A binder for the KTSC domain-containing protein from Alkalicoccus has to cover a chemically mixed surface. At the site considered here, a target helix presents aromatic and aliphatic side chains among serines and a glutamate, and the neighbouring loops and strands add further polar and charged groups. The problem is to bury the nonpolar surface while compensating the polar groups for the water they lose. All structures and outcomes below are computed by a structure prediction model rather than measured, and real binding may differ.

The target sequence is: MEWTNLHSGKFQRIGYDAEIKQLHVKLHDGRYIIFYEVRESDYVGMFSSSNMNDYFDTNIRGRFPEEEVYSRSSENEA

The starting design, a minibinder of 78 residues, is: SNEDKANKLIQLTKALMRVIEEEPGYALKEVMKNFENIENMYKDAIKAGIPKDTLEEILKLIREALALIEKAAAELAQ

The binder's first helix supplies most of the starting interface, running from D4, beside target H7, to E22, beside target E40. In the following loop, binder E23 and Y26 meet target S41, and in the second helix binder N34 and N37 reach target S48. A script chooses the mutations, all in the binder, and applies them to the running best, initially the starting design.

## Mutant 1: N34K

With the running best as the baseline, N34K lowers predicted affinity for the target. The original asparagine, in the second helix, rests against target V44 and hydrogen-bonds to target S48. The model cannot place the mutant reliably, so any explanation is an inference, but a charged amine may be poorly accommodated beside the nonpolar valine.

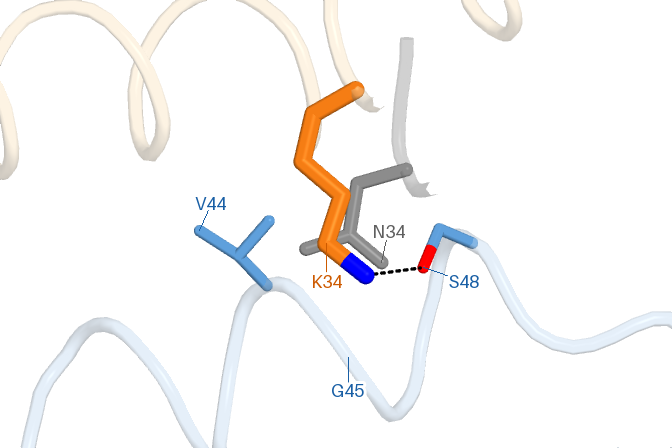
Binder mutation N34K near target V44, G45 and S48, with the old side chain in gray, the new one in orange and target residues in blue. Dashes in these pictures mark polar contacts in a single prediction; the text follows the consensus of the predictions, so the two can differ.

## Mutant 2: D4Y and N37M

For D4Y with N37M, the prediction is that binding is sharply down. Binder D4 touches and hydrogen-bonds to target H7, while binder N37 bonds to the backbone of target S48. No dependable complex emerges, although larger, less polar side chains could plausibly disturb either bond.

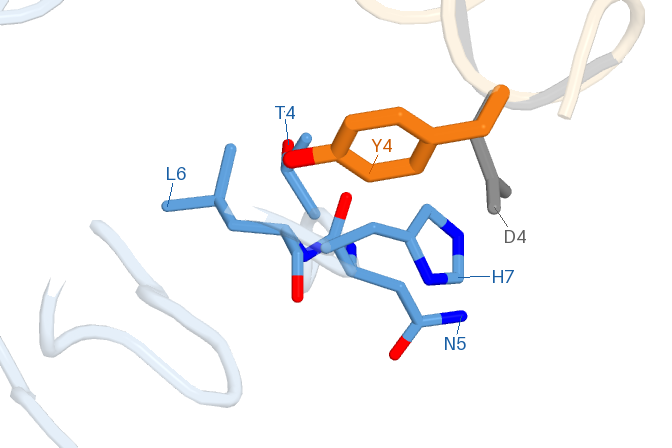
D4Y near target T4, N5, L6 and H7, with the mutant laid onto the earlier design's pose.

## Mutant 3: L12M and Y26A

The binder bearing L12M and Y26A is predicted to engage the target less tightly than the running best does. Binder L12, in the first helix, lies against target V44, F47 and S48, and binder Y26 covers target S41. The new contacts are uncertain, so either the more flexible methionine or the missing ring could be responsible.

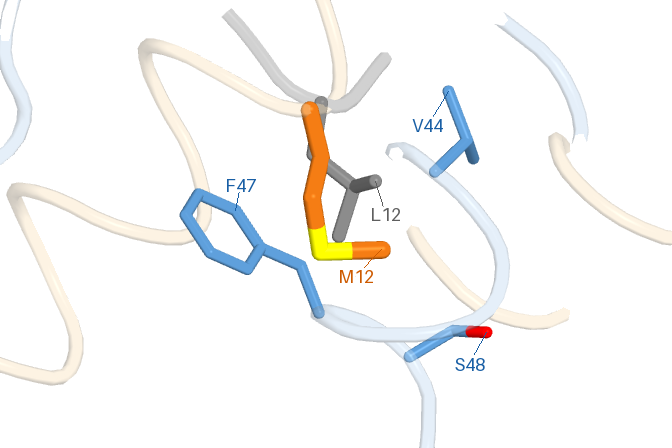
L12M beside target V44, F47 and S48.

## Mutant 4: E23Q and N37H

Given E23Q and N37H, the model expects diminished binding. From the binder's loop, E23 hydrogen-bonds to both the backbone and side chain of target S41. An amide may accept these bonds less well, and histidine may not reproduce the asparagine's bond to target S48. Without a reliable pose, neither idea can be checked.

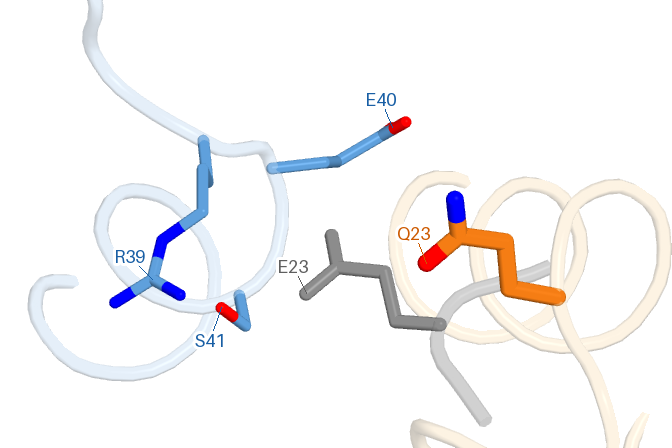
E23Q beside target R39, E40 and S41.

## Mutant 5: L12M and E23F

Relative to the running best, L12M with E23F greatly lowers predicted affinity. A phenylalanine side chain cannot replace the glutamate's hydrogen bonds to target S41, and methionine again alters the shape offered to target V44 and F47. The binding mode is unresolved, and the cost cannot be divided between the mutations.

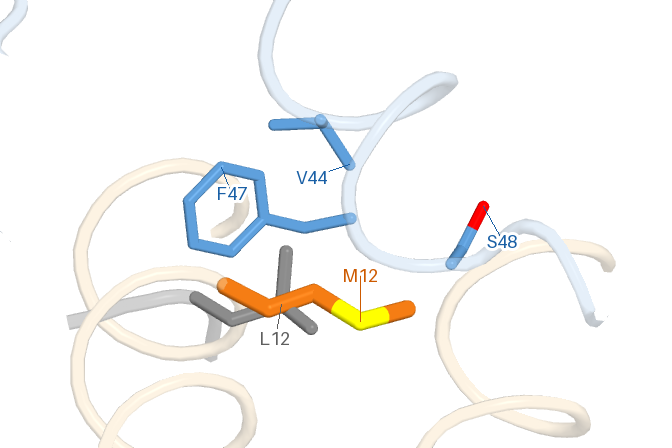
L12M with target V44, F47 and S48.

## Mutant 6: R18E and E23S

The computed call for R18E with E23S is that binding is far down. Binder R18, in the first helix, forms a salt bridge with target E40, so reversing its charge probably introduces repulsion. Serine may also be too short to reach target S41 from the loop. Both readings rest on the starting contacts, since the mutant's placement is unsure.

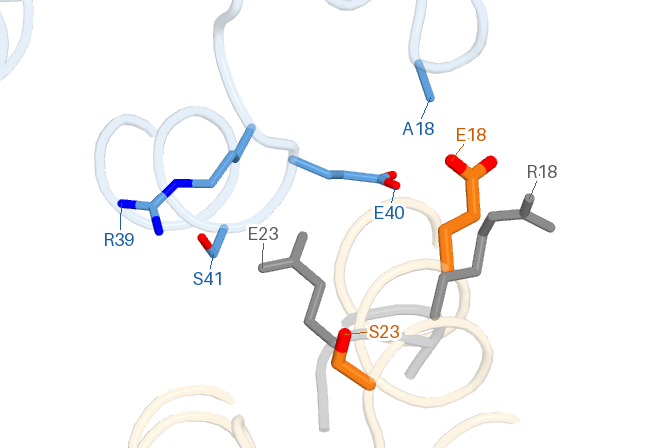
R18E and E23S near target A18, R39, E40 and S41.

## Mutant 7: D4L and Y26K

The binder bearing D4L and Y26K is expected to hold the target much less tightly than the running best does. Leucine removes the carboxylate facing target H7, and lysine substitutes a flexible cation for the ring against target S41. The model yields no trustworthy arrangement to show which matters more.

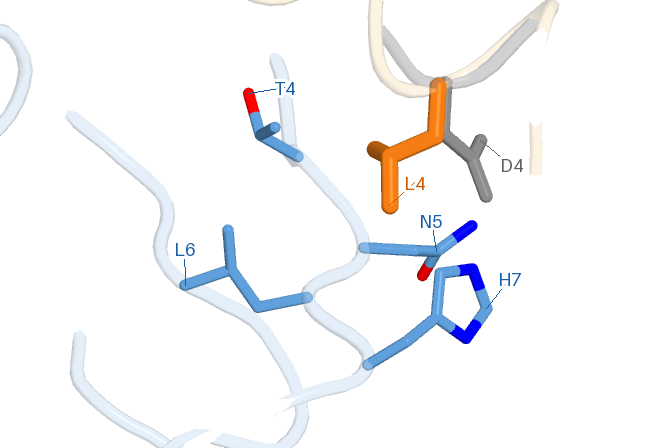
D4L near target T4, N5, L6 and H7, with the mutant superimposed on the earlier design's pose.

## Mutant 8: R18T and Y26F

Given R18T and Y26F, the model expects greatly diminished binding. Threonine is short, β-branched and less suited to a helix, so it may cover target E40 poorly compared with arginine. Phenylalanine keeps the ring that meets target S41 but lacks the hydroxyl. With the complex ill defined, even this modest change cannot be dismissed.

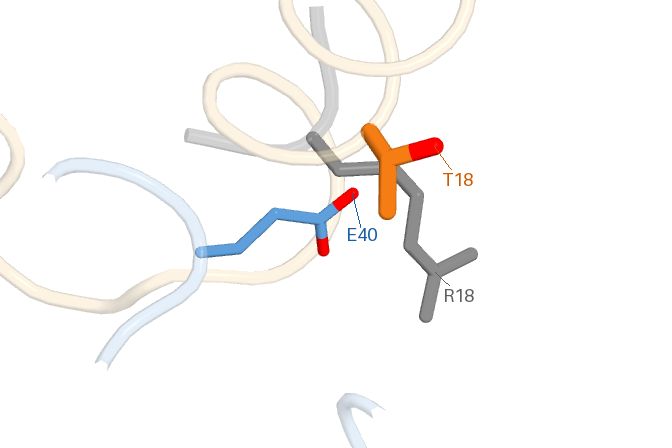
R18T beside target E40.

## Mutant 9: D4N and L16R

Against the running best, D4N with L16R strongly lowers computed affinity. Asparagine keeps the aspartate's size opposite target H7 but removes its charge. Binder L16, in the first helix, only grazes target V44, so arginine there might disturb the binder's own packing or bring charge near nonpolar surface. No reliable new contacts are available to explain the result.

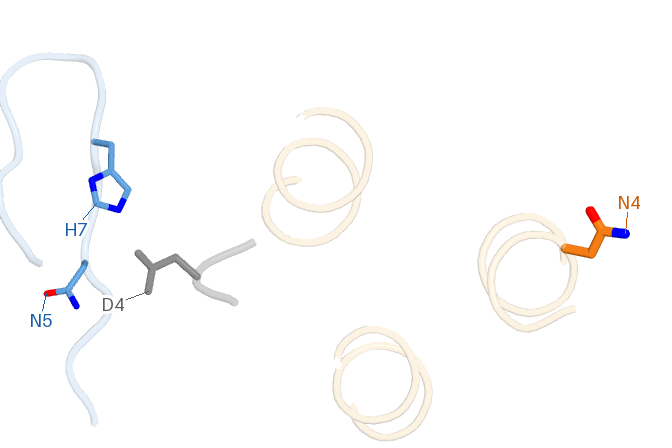
D4N near target N5 and H7, with the mutant laid onto the earlier design's pose.

## Mutant 10: Q11H and E23P

For Q11H with E23P, predicted binding is steeply down. Binder Q11, in the first helix, hydrogen-bonds to target E2, and histidine offers a different reach and geometry. Proline removes the carboxylate directed at target S41 and constrains the loop. Either could contribute, but the model settles on no clear complex.

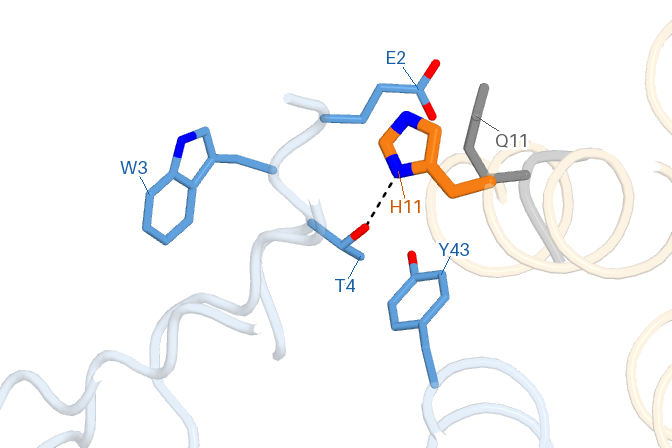
Q11H among target E2, W3, T4 and Y43.

## Mutant 11: D4L and N37L

In the model, the binder bearing D4L and N37L engages the target less tightly than the running best does. Leucine resembles both original residues in branching but cannot make side-chain hydrogen bonds to target H7 or S48. This suggests that polarity matters at one or both positions, although the mutant's orientation is uncertain.

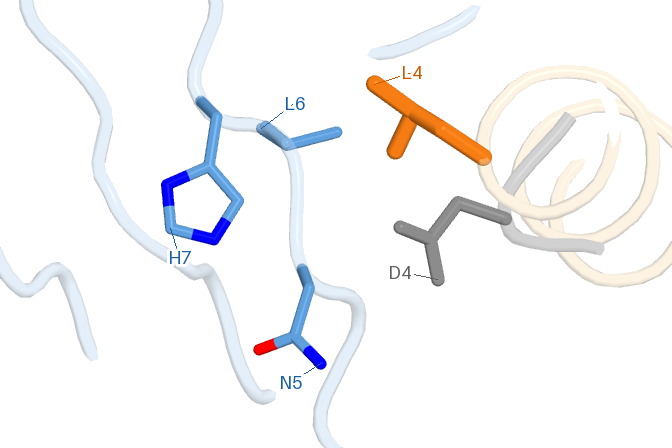
D4L beside target N5, L6 and H7.

## Mutant 12: Q11A and E23L

Given Q11A and E23L, the expectation is diminished binding. Both mutations replace hydrogen-bonding side chains with hydrocarbon, opposite target E2 and S41 respectively. Those target residues may be left without partners, but the predicted complex is too doubtful to confirm it.

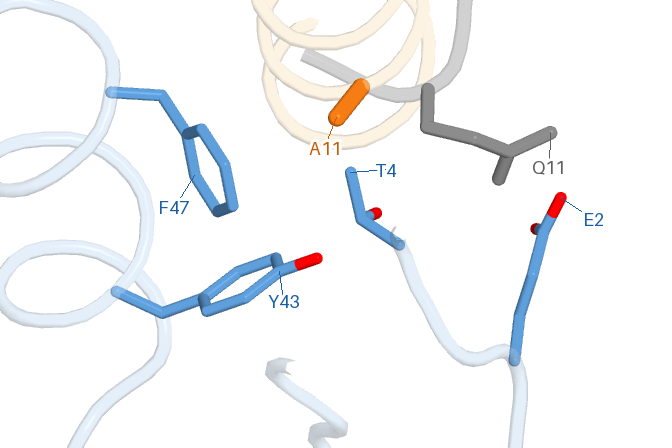
Q11A among target E2, T4, Y43 and F47.

## Mutant 13: K8R and R18L

With the running best as the baseline, K8R with R18L raises predicted affinity, and both mutations are carried forward. In the first helix, binder K8 simply leans on target F47. Arginine retains that contact, reaches target M52 and hydrogen-bonds to the backbone of target F47 and S49, as suits a guanidinium group facing carbonyl oxygens.

Binder L18 gives up the salt bridge to target E40 but still lies against that residue and also meets target A18. Elsewhere, binder D4 gains a bond to target S8 and binder N7 to the backbone of target N5, while binder L12 loses touch with target V44. The gain belongs to the pair, since neither mutation is made alone here.

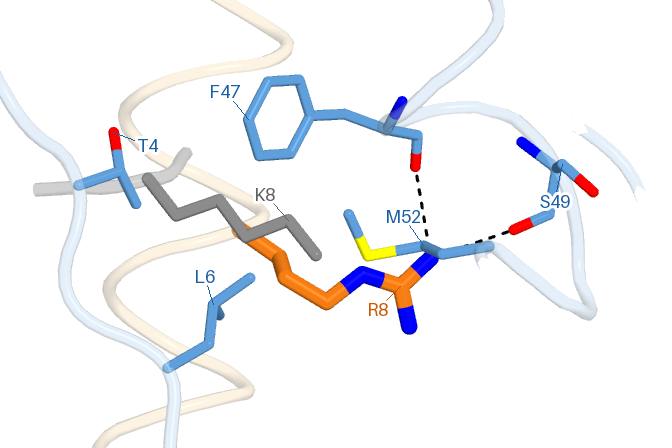
K8R among target T4, L6, F47, S49 and M52.

## Mutant 14: N34I

The model's call for N34I is that binding is up, and this mutant becomes the running best. Before the mutation, binder N34 retains only its hydrogen bond to target S48. Isoleucine exchanges this for nonpolar contact with target V44, while binder Q11 shifts a hydrogen bond from target E2 to T4. Together with N34K, the result suggests that this second-helix position favors hydrocarbon beside the valine.

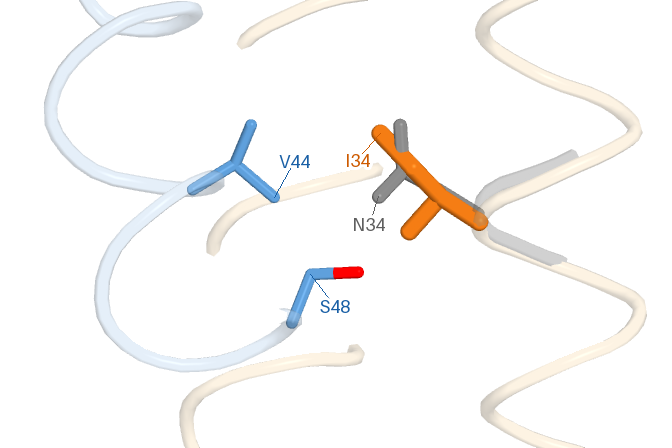
N34I beside target V44 and S48.

## Mutant 15: T13I and E22R

The binder bearing T13I and E22R is predicted to engage the target more tightly than the running best does, and both mutations are kept. Binder E22, at the end of the first helix, holds a negative charge close to target E40. Arginine instead forms salt bridges with target E19 and E40 and touches target A18, although it approaches the positive target K21.

Neither threonine nor isoleucine at binder position 13 contacts the target consistently. Charge reversal is therefore the more evident explanation, but an effect of T13I on the helix cannot be excluded.

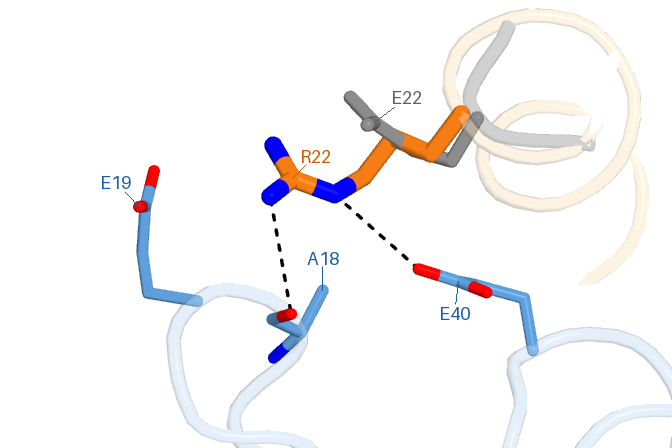
E22R beside target A18, E19 and E40.

## Mutant 16: L18R

Given L18R, the model expects greatly diminished binding. Binder L18 now nestles against target Y16, A18 and E40. Arginine makes salt bridges to target E2 and E40 but abandons Y16 and A18, and farther along the helix binder D4 loses its bonds to target S8. This reversion isolates position 18 and implies that, in this background, nonpolar fit is worth more than the added ion pairs.

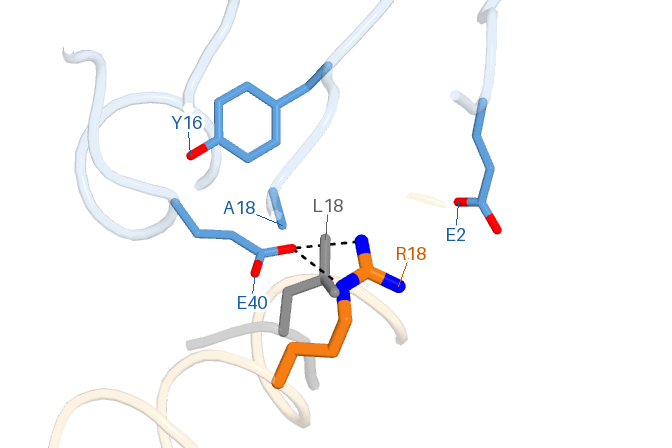
L18R among target E2, Y16, A18 and E40.

## Mutant 17: L18R and L28F

Compared with the running best, L18R with L28F markedly lowers modelled affinity. Arginine pairs with target E40 but again forfeits target Y16 and A18, and the bonds from binder N7 and Q11 to target N5 and T4 disappear. Binder position 28, in the second helix, has no persistent target contact with either side chain. The reversion alone could account for the outcome.

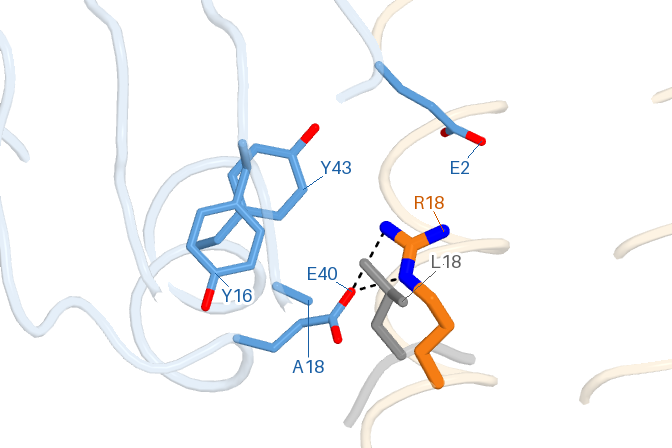
L18R among target E2, Y16, A18, E40 and Y43.

## Mutant 18: L18R and V19M

For L18R with V19M, the prediction is that binding is far down. Methionine keeps the valine's contacts with target E40 and V44 and adds target S41. Arginine loses target Y16 and A18 and touches E40 without a salt bridge, while binder D4 loses its hold on target L6 and the H7 backbone. V19M does not rescue the reversion, and its own effect is unknown.

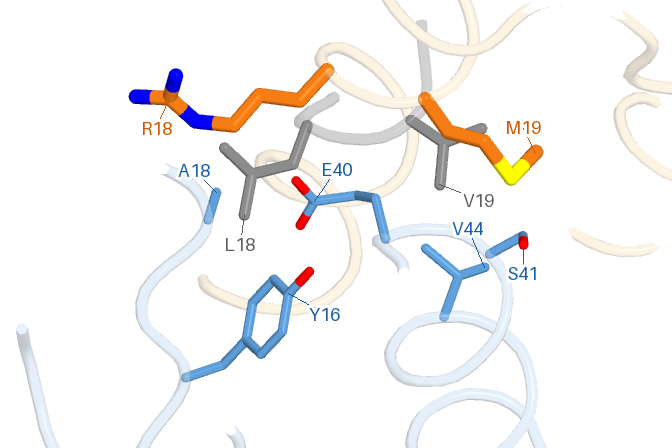
V19M and L18R near target Y16, A18, E40, S41 and V44.

## Mutant 19: D4Y and Q11Y

The binder bearing D4Y and Q11Y is expected to engage the target less tightly than the running best does. Binder Y4 still touches target L6 and bonds to target S8, but lacks the aspartate's bonds to target H7 and the loop backbone. Binder Y11 lies against target T4, L6 and F47 without the glutamine's bonds to target T4 and Y43. Aromatic bulk apparently fails to repay the lost hydrogen bonding, although the mutations are not separated.

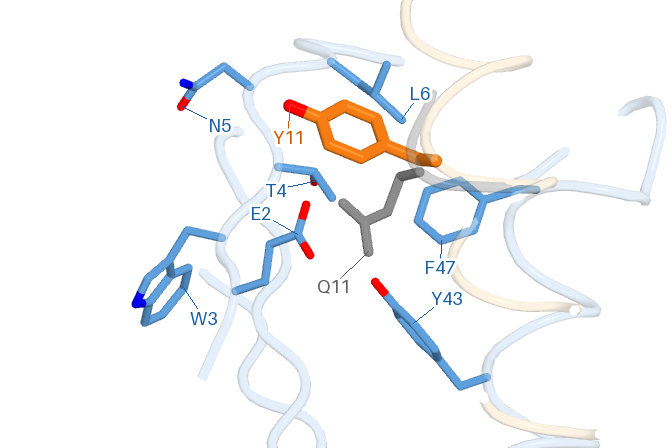
Q11Y among target E2, W3, T4, N5, L6, Y43 and F47.

## Requirements of the site

The overall best is mutant 15, which carries K8R, T13I, R18L, E22R and N34I. Its interface is modelled with confidence, and it is predicted to bind far better than the starting design.

Its sequence is: SNEDKANRLIQLIKALMLVIEREPGYALKEVMKIFENIENMYKDAIKAGIPKDTLEEILKLIREALALIEKAAAELAQ

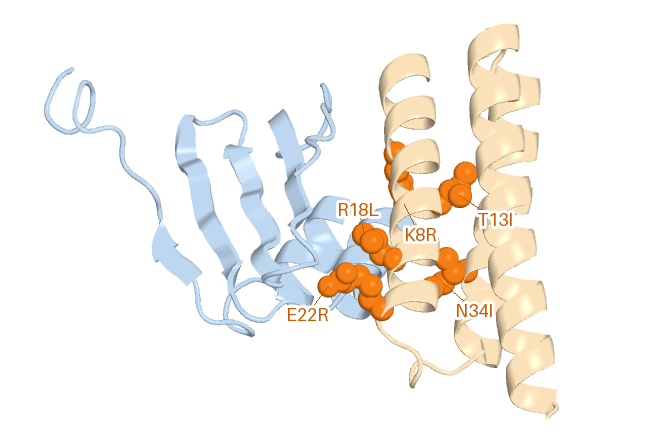
The whole final complex, with the target in pale blue, the binder in pale orange and side chains that differ from the start as orange spheres.

The predictions favor a nonpolar face against the target helix, with binder L12, A15, V19 and I34 together covering target Y43, V44 and F47, and binder L18 extending to target Y16 and A18. Leucine at 18 and isoleucine at 34 have the firmest support, because single mutations isolate them. Arginine appears favorable at binder position 8, facing the backbone of target S49, and at 22, facing target E19 and E40, although each is tested only alongside another mutation.

Around this face, the predictions favor retaining well-matched polar side chains: binder D4 for target H7 and S8, binder Q11 for target T4 and Y43, binder E23 and Y26 for target S41, and binder N37 for the backbone of target S48. This evidence also comes from paired mutations. On the model's account, a design should avoid trading these groups for hydrocarbon or aromatic bulk, placing lysine at binder position 34, or giving up the nonpolar fit at binder position 18 for a charged side chain.